Biochemist: We have a ryanodine receptor Ryr domain-containing protein from Herbidospora, possibly just one domain of it, and a 73-residue minibinder.

The target: MPDLLSETTVDDLARAVHAHYLRARRAAGDEETTNASLVTWDRLPRLLRADSRNHARDVPRKLAAIGCRLARRRDAAPAVLTDREVERLARMEHVRWMLVRVAAGWRPGAVHDPRARRHPDLVPWEHLTEDARDKDRSTLRTLPAVLAVADLRIVRS

The starting design: RLYDENNKILLAIRKHPEYEKIVEKYGFDPLQDPIDIPEKNLGKMSKKDLKSILDIFGEYIPEIRKEFLKKLQ

Predicted starting complex, target first:
């Protein structure tokens, strides 16, 4: 069984997830007027903090699927994720994201329409555009750097 | 992809004309920490204005409307 994260570790990792996102989106030129999450963690709305916490909570399950586990920084040198491992993690993240959205009443639609709860990416991985798949790949490719902010490492089991 | 859906929802609510009027009127944003908004800030809002933001939440984020109602009791 993968290790469950303590709530303290979930909070630390969620803060790291957000800090990395904030830095990346600011470097890309996003501004608070067009991106509601472009604020420090303490100013991040609870709804958005929950997104980061939910991402963090799923990390042990994902790592177990690729034969890895979390360890504290001092335990071992961090693993570098292969492209194949990133692909598997990205597919798992897409499924997690879809299940959460469907449970909240979201359905497929050609245009992202939050009022109608329609999203074009609510389709199986095999039906996503490559640009949509790359969003998940990019997220998981940065996972080792995000974990390092929380003093965590990916190690092979 | 982090925040994608909730970012769009929050921006849509914040641009709703009735929501904008309430934020301007009271000088705070109920969505910044709606579950943890201090009671004194909620106490400043009229019942009419509270109903308005609850109706808007119900259109976009029904889960938050439900949590907000619990805090108002």
């Amino acid at each position: 069984m993968p290790d469950l994260l303590s709530e303290t570790t979930v909070d630390d990792l969620a803060r790291a997830v957000h800090a990395h996102y904030l830095r990346a989106r600011r470097a890309a030129g996003d501004e608070e007027t067009t991106n509601a999450s472009l604020v420090t963690w303490d100013r991040l709305p609870r709804l958005l903090r929950a997104d980061s916490r939910n991402h963090a909570r799923d990390v042990p399950r994902k790592l177990a699927a690729i034969g890895c586990r979390l360890a504290r920084r001092r335990d071992a040198a961090p693993a570098v994720l292969t492209d194949r491992e990133v692909e598997r993690l990205a597919r798992m993240e897409h499924v997690r994201w879809m299940l959460v959205r469907v449970a909240a009443g979201w359905r497929p639609g050609a245009v992202h329409d939050p009022r109608a709860r329609r999203h074009p990416d609510l389709v199986p991985w095999e039906h996503l555009t490559e640009d949509a798949r790359d969003k998940d790949r990019s997220t998981l490719r940065t996972l080792p750097a995000v974990l390092a902010v929380a003093d965590l490492r990916i190690v092979r089991s | 992809r982090l925040y994608d859906e909730n970012n769009k929802i929050l921006l849509a609510i914040r641009k709703h004309p009735e929501y904008e009027k309430i934020v301007e009127k009271y000088g705070f944003d109920p969505l910044q920490d709606p579950i943890d908004i201090p009671e004194k800030n909620l106490g400043k809002m009229s019942k009419k204005d509270l109903k308005s933001i609850l109706d808007i939440f119900g259109e976009y984020i029904p889960e938050i409307r439900k949590e907000f109602l619990k805090k108002l009791q």

How does the binder sit?

Structural biologist: Its N-terminal residues and first helix lie between two sides of the site, with target H18, Y21 and L48 on one and W97, W106 and P114 on the other. Acidic residues further along the binder meet target R46, R49, R115 and R117. All the structures and outcomes here are computed, not measured.

Biochemist: Each design is compared with the parent, the best so far. What does L11F/R14E do?

Structural biologist: Binder L11 rests on target T34 and A36, while R14 grazes target A36 and P45. The pair is predicted to be deleterious, with no reliable pose. Phenylalanine may crowd that loop, though the charge reversal could also matter.

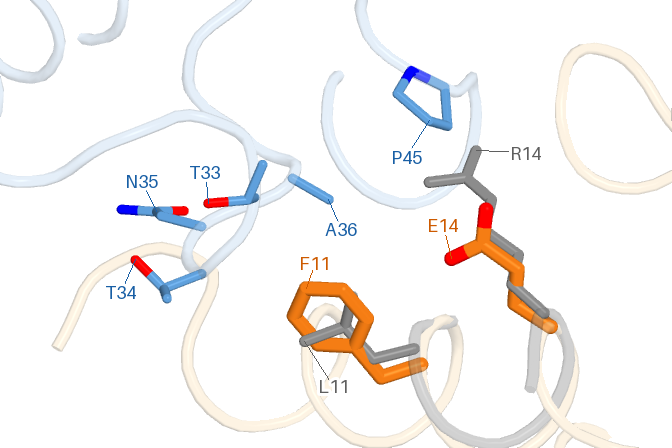
L11F/R14E near target T34, A36 and P45, with old side chains gray, new ones orange and target residues blue. Only one of the repeated predictions is pictured each time, with dashes for its possible hydrogen bonds; some don't hold up in repeat predictions, and the text doesn't count them.

Biochemist: And D4P/D33I?

Structural biologist: Binder D4 brushes target H112 and K135, and D33 forms a salt bridge with target R49. This is a large predicted loss, and the binder's placement is uncertain. Isoleucine cannot pair with arginine, and proline may distort the start of the first helix.

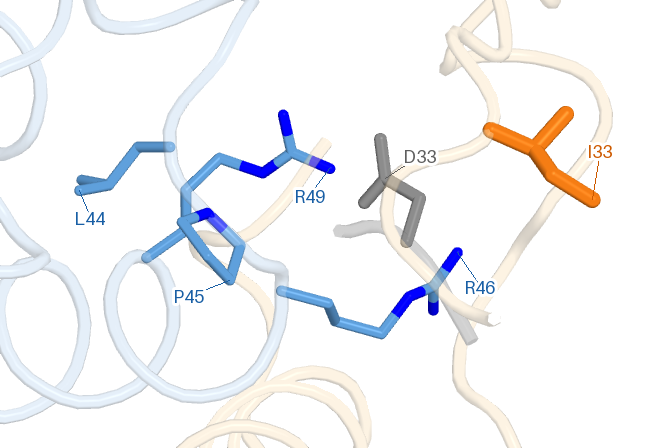
D33I overlaid on the parent's pose, near target R46 and R49.

Biochemist: What about N6T/Y60R?

Structural biologist: Binder N6 touches target L47 and hydrogen-bonds to D51. Y60 lies against target R115, its backbone bonding to R117. The design is predicted to be neutral, so the parent stays. Threonine keeps the D51 bond and adds target L48, while arginine keeps the backbone bond but brings like charge near R115. These effects may cancel.

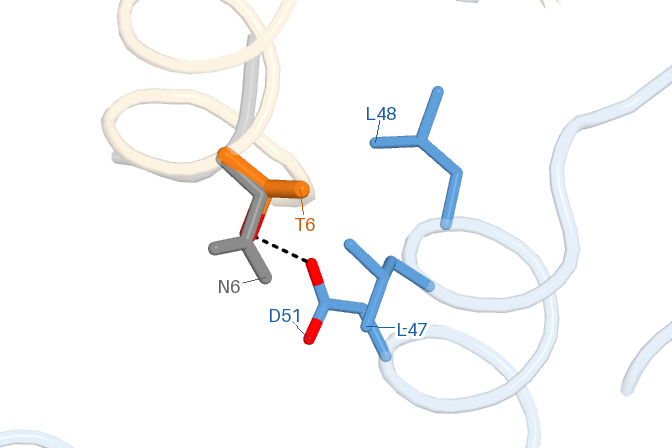
N6T beside target L47, L48 and D51.

Biochemist: How does L10F/Y60L fare?

Structural biologist: Binder L10 nestles among target A36, P45, L47 and L48, and Y60 leans on target R115. The design ranks far worse, without a dependable pose. A rigid ring may not fit where leucine does, and position 60 also loses its aromatic face.

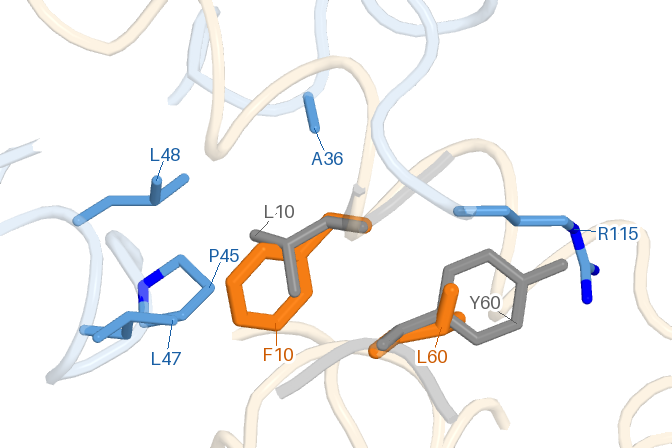
L10F/Y60L with target A36, P45, L47, L48 and R115.

Biochemist: What happens with L2E/L11F?

Structural biologist: Binder L2 contacts target Y21 and D51, and L11 covers target T34 and A36. It is a much poorer predicted binder, with no clear placement. Glutamate beside D51 would probably be repelled, and L11F may contribute again.

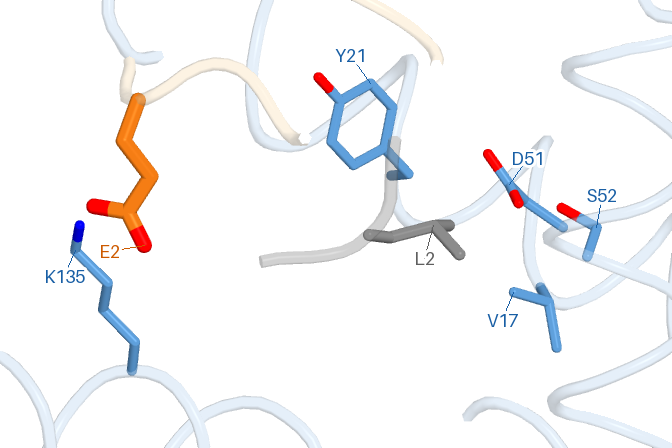
L2E overlaid on the parent's pose, near target Y21 and D51.

Biochemist: And Y3W/E63F?

Structural biologist: Binder Y3 hydrogen-bonds to target H18 and S52 in a pocket also lined by Y21, S37, L44, L48 and D51. E63 pairs with target R117. The design is predicted to bind far worse, and its pose is unresolved. Tryptophan is bulkier and lacks the hydroxyl, while phenylalanine cannot form the salt bridge. Either could be responsible.

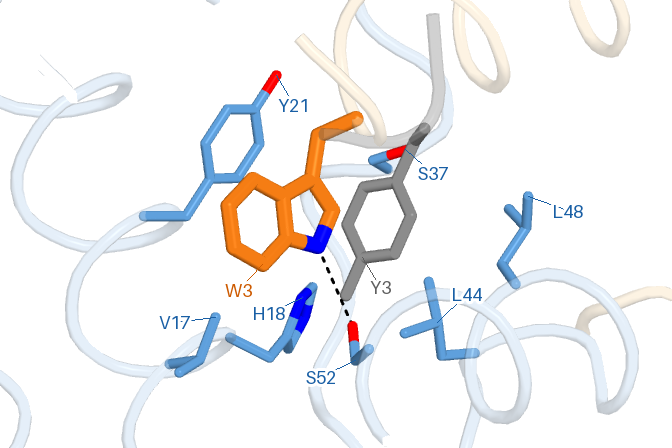
Y3W among target H18, Y21, L48 and S52.

Biochemist: What does R1F/I9L change?

Structural biologist: Binder R1 lies on target W97, forms salt bridges with D121 and D136, and bonds to the A132 backbone. I9 touches target P114. The result is a predicted loss. L9 still reaches P114, but F1 only rests on target K135, and binder Y3 loses its bond to target S52. Removing the positive charge from that acidic patch is the likelier cause.

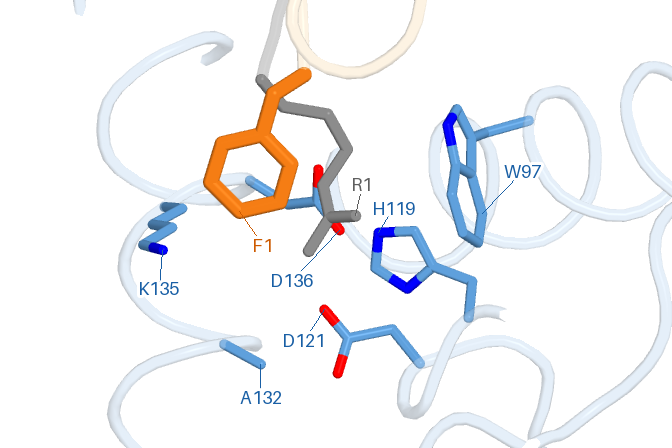
R1F near target W97, D121, K135 and D136.

Biochemist: How about L10Y/Y60N?

Structural biologist: These replace the binder leucine amid target A36, P45, L47 and L48, and the tyrosine against target R115. The design ranks worse. Y10 retains only P45, N60 hardly reaches target R115 or R117, and binder E59 loses its R115 salt bridge. Again, a ring may suit position 10 poorly.

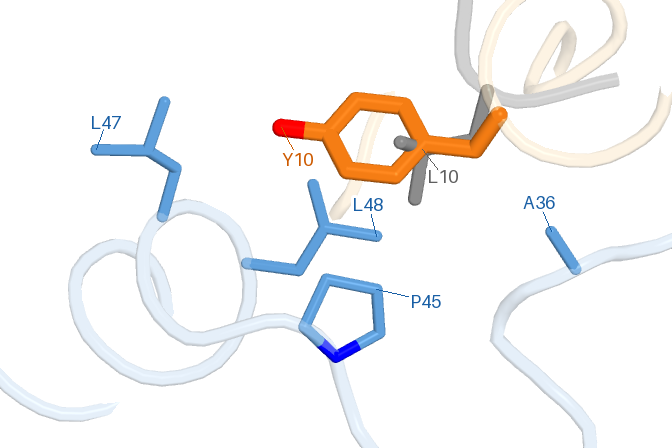
L10Y beside target A36, P45, L47 and L48.

Biochemist: And N7Y/R14K?

Structural biologist: Binder N7 hydrogen-bonds along target N35, A36 and S37, while R14 only skims target A36 and P45. This pair is predicted to bind worse. Y7 rests on N35 without those bonds, and K14 makes no lasting contact. The loop's exposed backbone probably prefers a small polar partner.

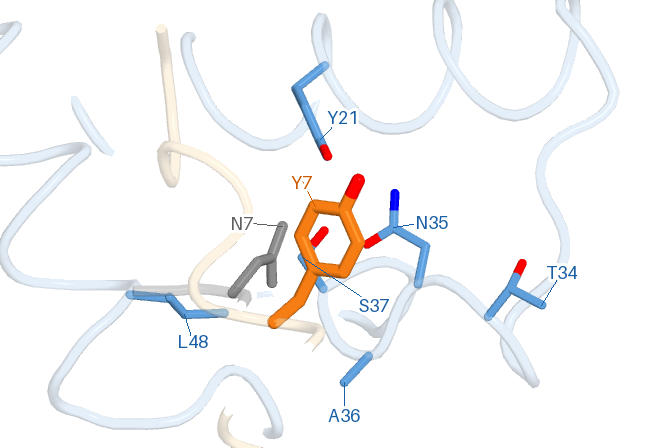
N7Y against target N35, A36 and S37.

Biochemist: What comes of Y3H/N7L?

Structural biologist: Binder Y3 bonds to target H18 and S52, and N7 to the target loop at N35. The substitutions are predicted to be strongly deleterious, leaving no trustworthy pose. Histidine may fall short of tyrosine's partners, and leucine's side chain cannot hydrogen-bond.

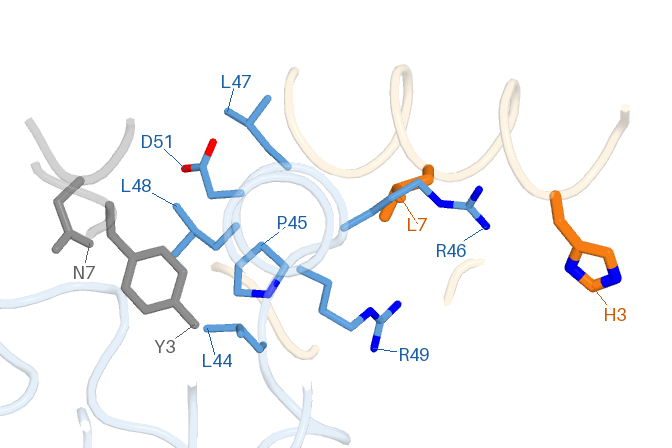
Y3H/N7L overlaid on the parent's pose, with target L44, L47, L48 and D51.

Biochemist: And R14Y/D36Y?

Structural biologist: Binder R14 is at the fringe of target A36 and P45, and binder D36 pairs with target R46. The design ranks much worse, and no convincing complex emerges. Losing that salt bridge may matter, as may adding two bulky rings.

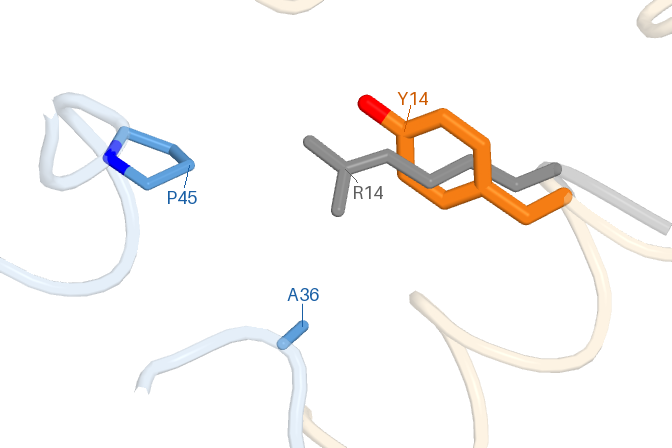
R14Y overlaid on the parent's pose, near target A36 and P45.

Biochemist: How does Y3V/D4N do?

Structural biologist: Binder Y3 fills the pocket by target H18 and Y21, whereas D4 just grazes target H112 and K135. It is a large predicted loss, with the pose in doubt. D4N is chemically mild, so I suspect valine, which offers neither ring nor hydroxyl.

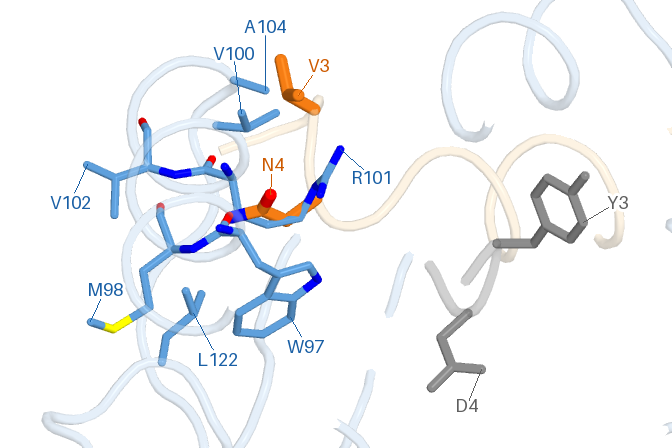
Y3V/D4N overlaid on the parent's pose, with target W97, V100 and R101.

Biochemist: What about L2A/E63N?

Structural biologist: Binder L2 sits against target Y21 and D51, and E63 pairs with target R117. This is a poorer predicted binder, and it cannot be placed reliably. Alanine gives up hydrophobic surface and asparagine gives up the charge, so both may cost something.

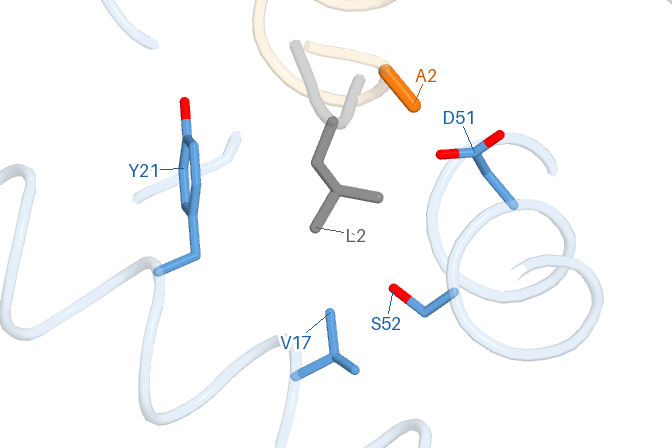
L2A near target V17, Y21 and D51.

Biochemist: And N7S/E59D?

Structural biologist: Binder N7 bonds to target N35, A36 and S37, and E59 forms a salt bridge with target R115. The pair is predicted to be beneficial and becomes the parent. S7 keeps bonds to N35 and the A36 backbone, D59 only brushes R115, and binder R1 sits closer against target D121. Serine may fit the loop more easily, but the contacts do not clearly explain the gain.

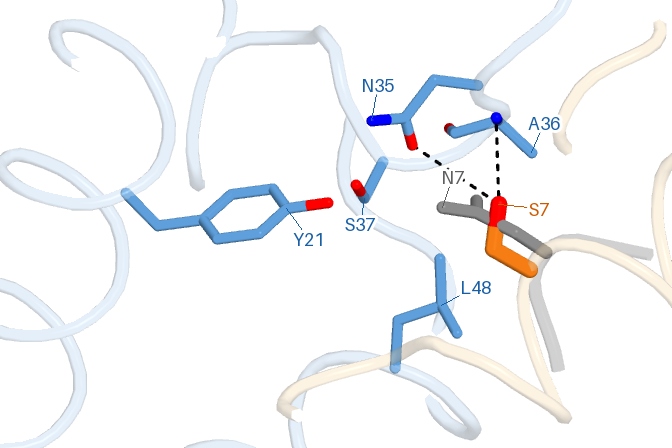
N7S beside target N35, A36 and S37.

Biochemist: What does E20K/L31S do?

Structural biologist: Binder E20 has no stable target contact, and L31 just reaches target P45. The design ranks far better and is carried forward. K20 remains off the interface, while S31 hydrogen-bonds to target R43. Binder D33 now meets target P45 and the R46 backbone, and E39 gains a salt bridge to R46. Serine may let this binder loop settle against the arginines, though its effect is not isolated.

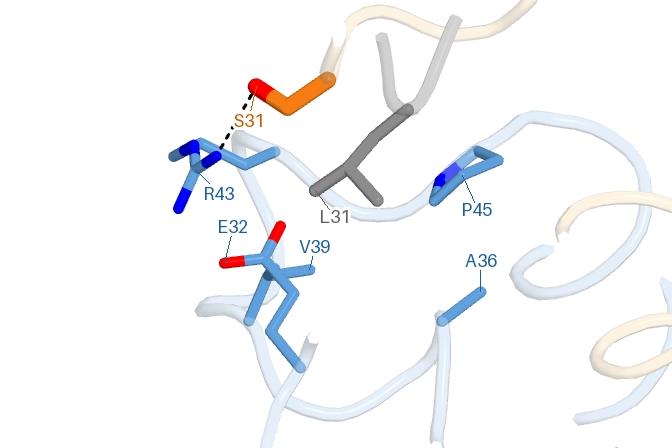
L31S near target R43 and P45.

Biochemist: And E5S/K51F?

Structural biologist: Binder E5 hydrogen-bonds to target W97 and H119, pairs with R101 and touches W106. K51 makes no consistent target contact. This design is predicted to bind better and becomes the parent. S5 keeps only W106, and F51 stays clear of the target. However, binder D4 now bonds to target H119, and K8 rests on target P114. A smaller residue may help the helix seat, but that is tentative given the bonds surrendered.

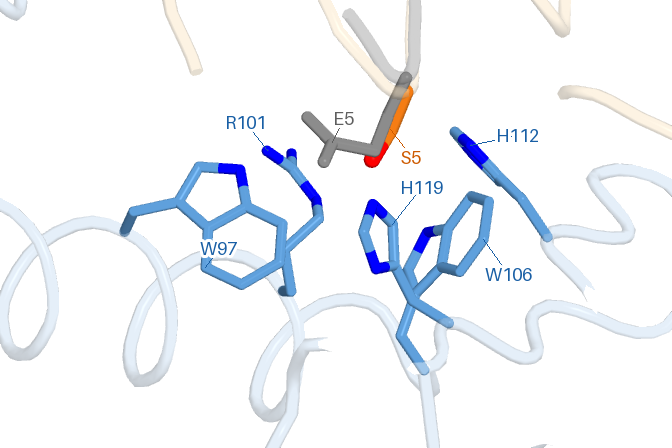
E5S among target W97, R101, W106 and H119.

Biochemist: How about I35Q/E39D?

Structural biologist: Binder I35 lies on target R46 and L47, and E39 pairs with R46. The outcome is a large predicted loss. Q35 makes hydrogen bonds to R46 and the L47 backbone, but D39 loses steady contact. Binder S31 lets go of target R43, and D33 loses its R46 salt bridge. Aspartate may be too short, or glutamine may shift the neighboring loop.

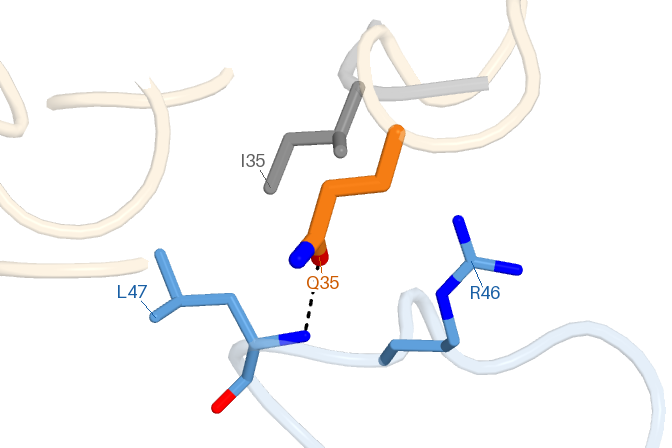
I35Q beside target R46 and L47.

Biochemist: And Y3T/Y60Q?

Structural biologist: Binder Y3 occupies the pocket at target H18 and S52, and Y60 lies along target R115. The design is predicted to bind much worse, with no well-defined pose. Threonine's hydroxyl probably cannot reach as deep. Every replacement of Y3 accompanies a predicted loss, although always alongside another substitution.

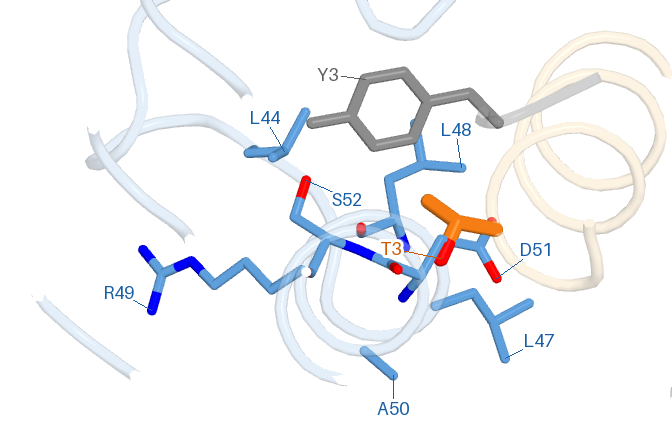
Y3T overlaid on the parent's pose, near target L44, L48, D51 and S52.

Biochemist: What happens with S5E/N6D?

Structural biologist: Binder S5 touches target W106, while N6 contacts target L47 and bonds to D51. This ranks far worse, and the placement becomes unreliable. Earlier parents accommodate E5, so suspicion falls on D6, which would put negative charge beside D51. Asparagine and threonine can both donate a hydrogen bond there.

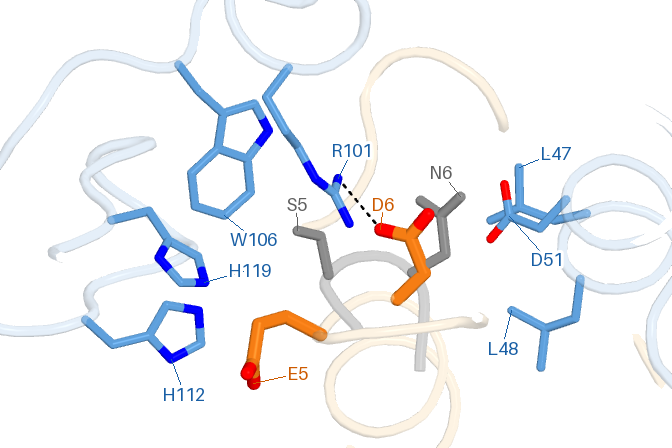
S5E/N6D with target L47, D51, R101 and W106.

Biochemist: Which design is best overall?

Structural biologist: The one combining N7S/E59D, E20K/L31S and E5S/K51F. It is a far better predicted binder than the start, with a confidently modelled interface in which binder D59 pairs with target R115.

Its sequence: RLYDSNSKILLAIRKHPEYKKIVEKYGFDPSQDPIDIPEKNLGKMSKKDLFSILDIFGDYIPEIRKEFLKKLQ

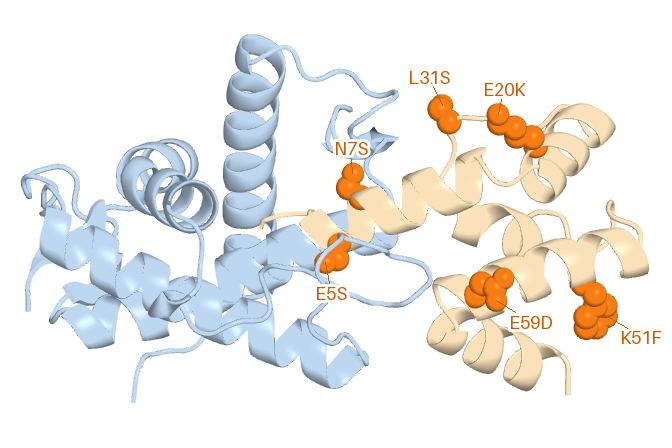
The final complex, with the target pale blue, the binder pale orange and side chains that differ from the start as orange spheres.

Biochemist: So what does this target want from a binder?

Structural biologist: With every substitution made in a pair, individual preferences remain inferences. The predictions favor arginine at binder position 1 for target D121 and D136, leucine at 2 against target Y21, and tyrosine at 3 reaching target H18 and S52. Along the first helix, they favor serine at 5, a neutral hydrogen-bond donor at 6 for target D51, a small polar residue at 7, and leucines at 10 and 11 around target A36.

Further along the binder, they favor serine at 31 for target R43, with I35 and the acidic D33, D36 and E39 around target R46. Binder D59, Y60 and E63 serve target R115 and R117. They disfavor replacing binder Y3, placing rings at 7, 10 or 11, bringing acids near target D51, and removing the charges that meet target D121, D136, R46 and R117.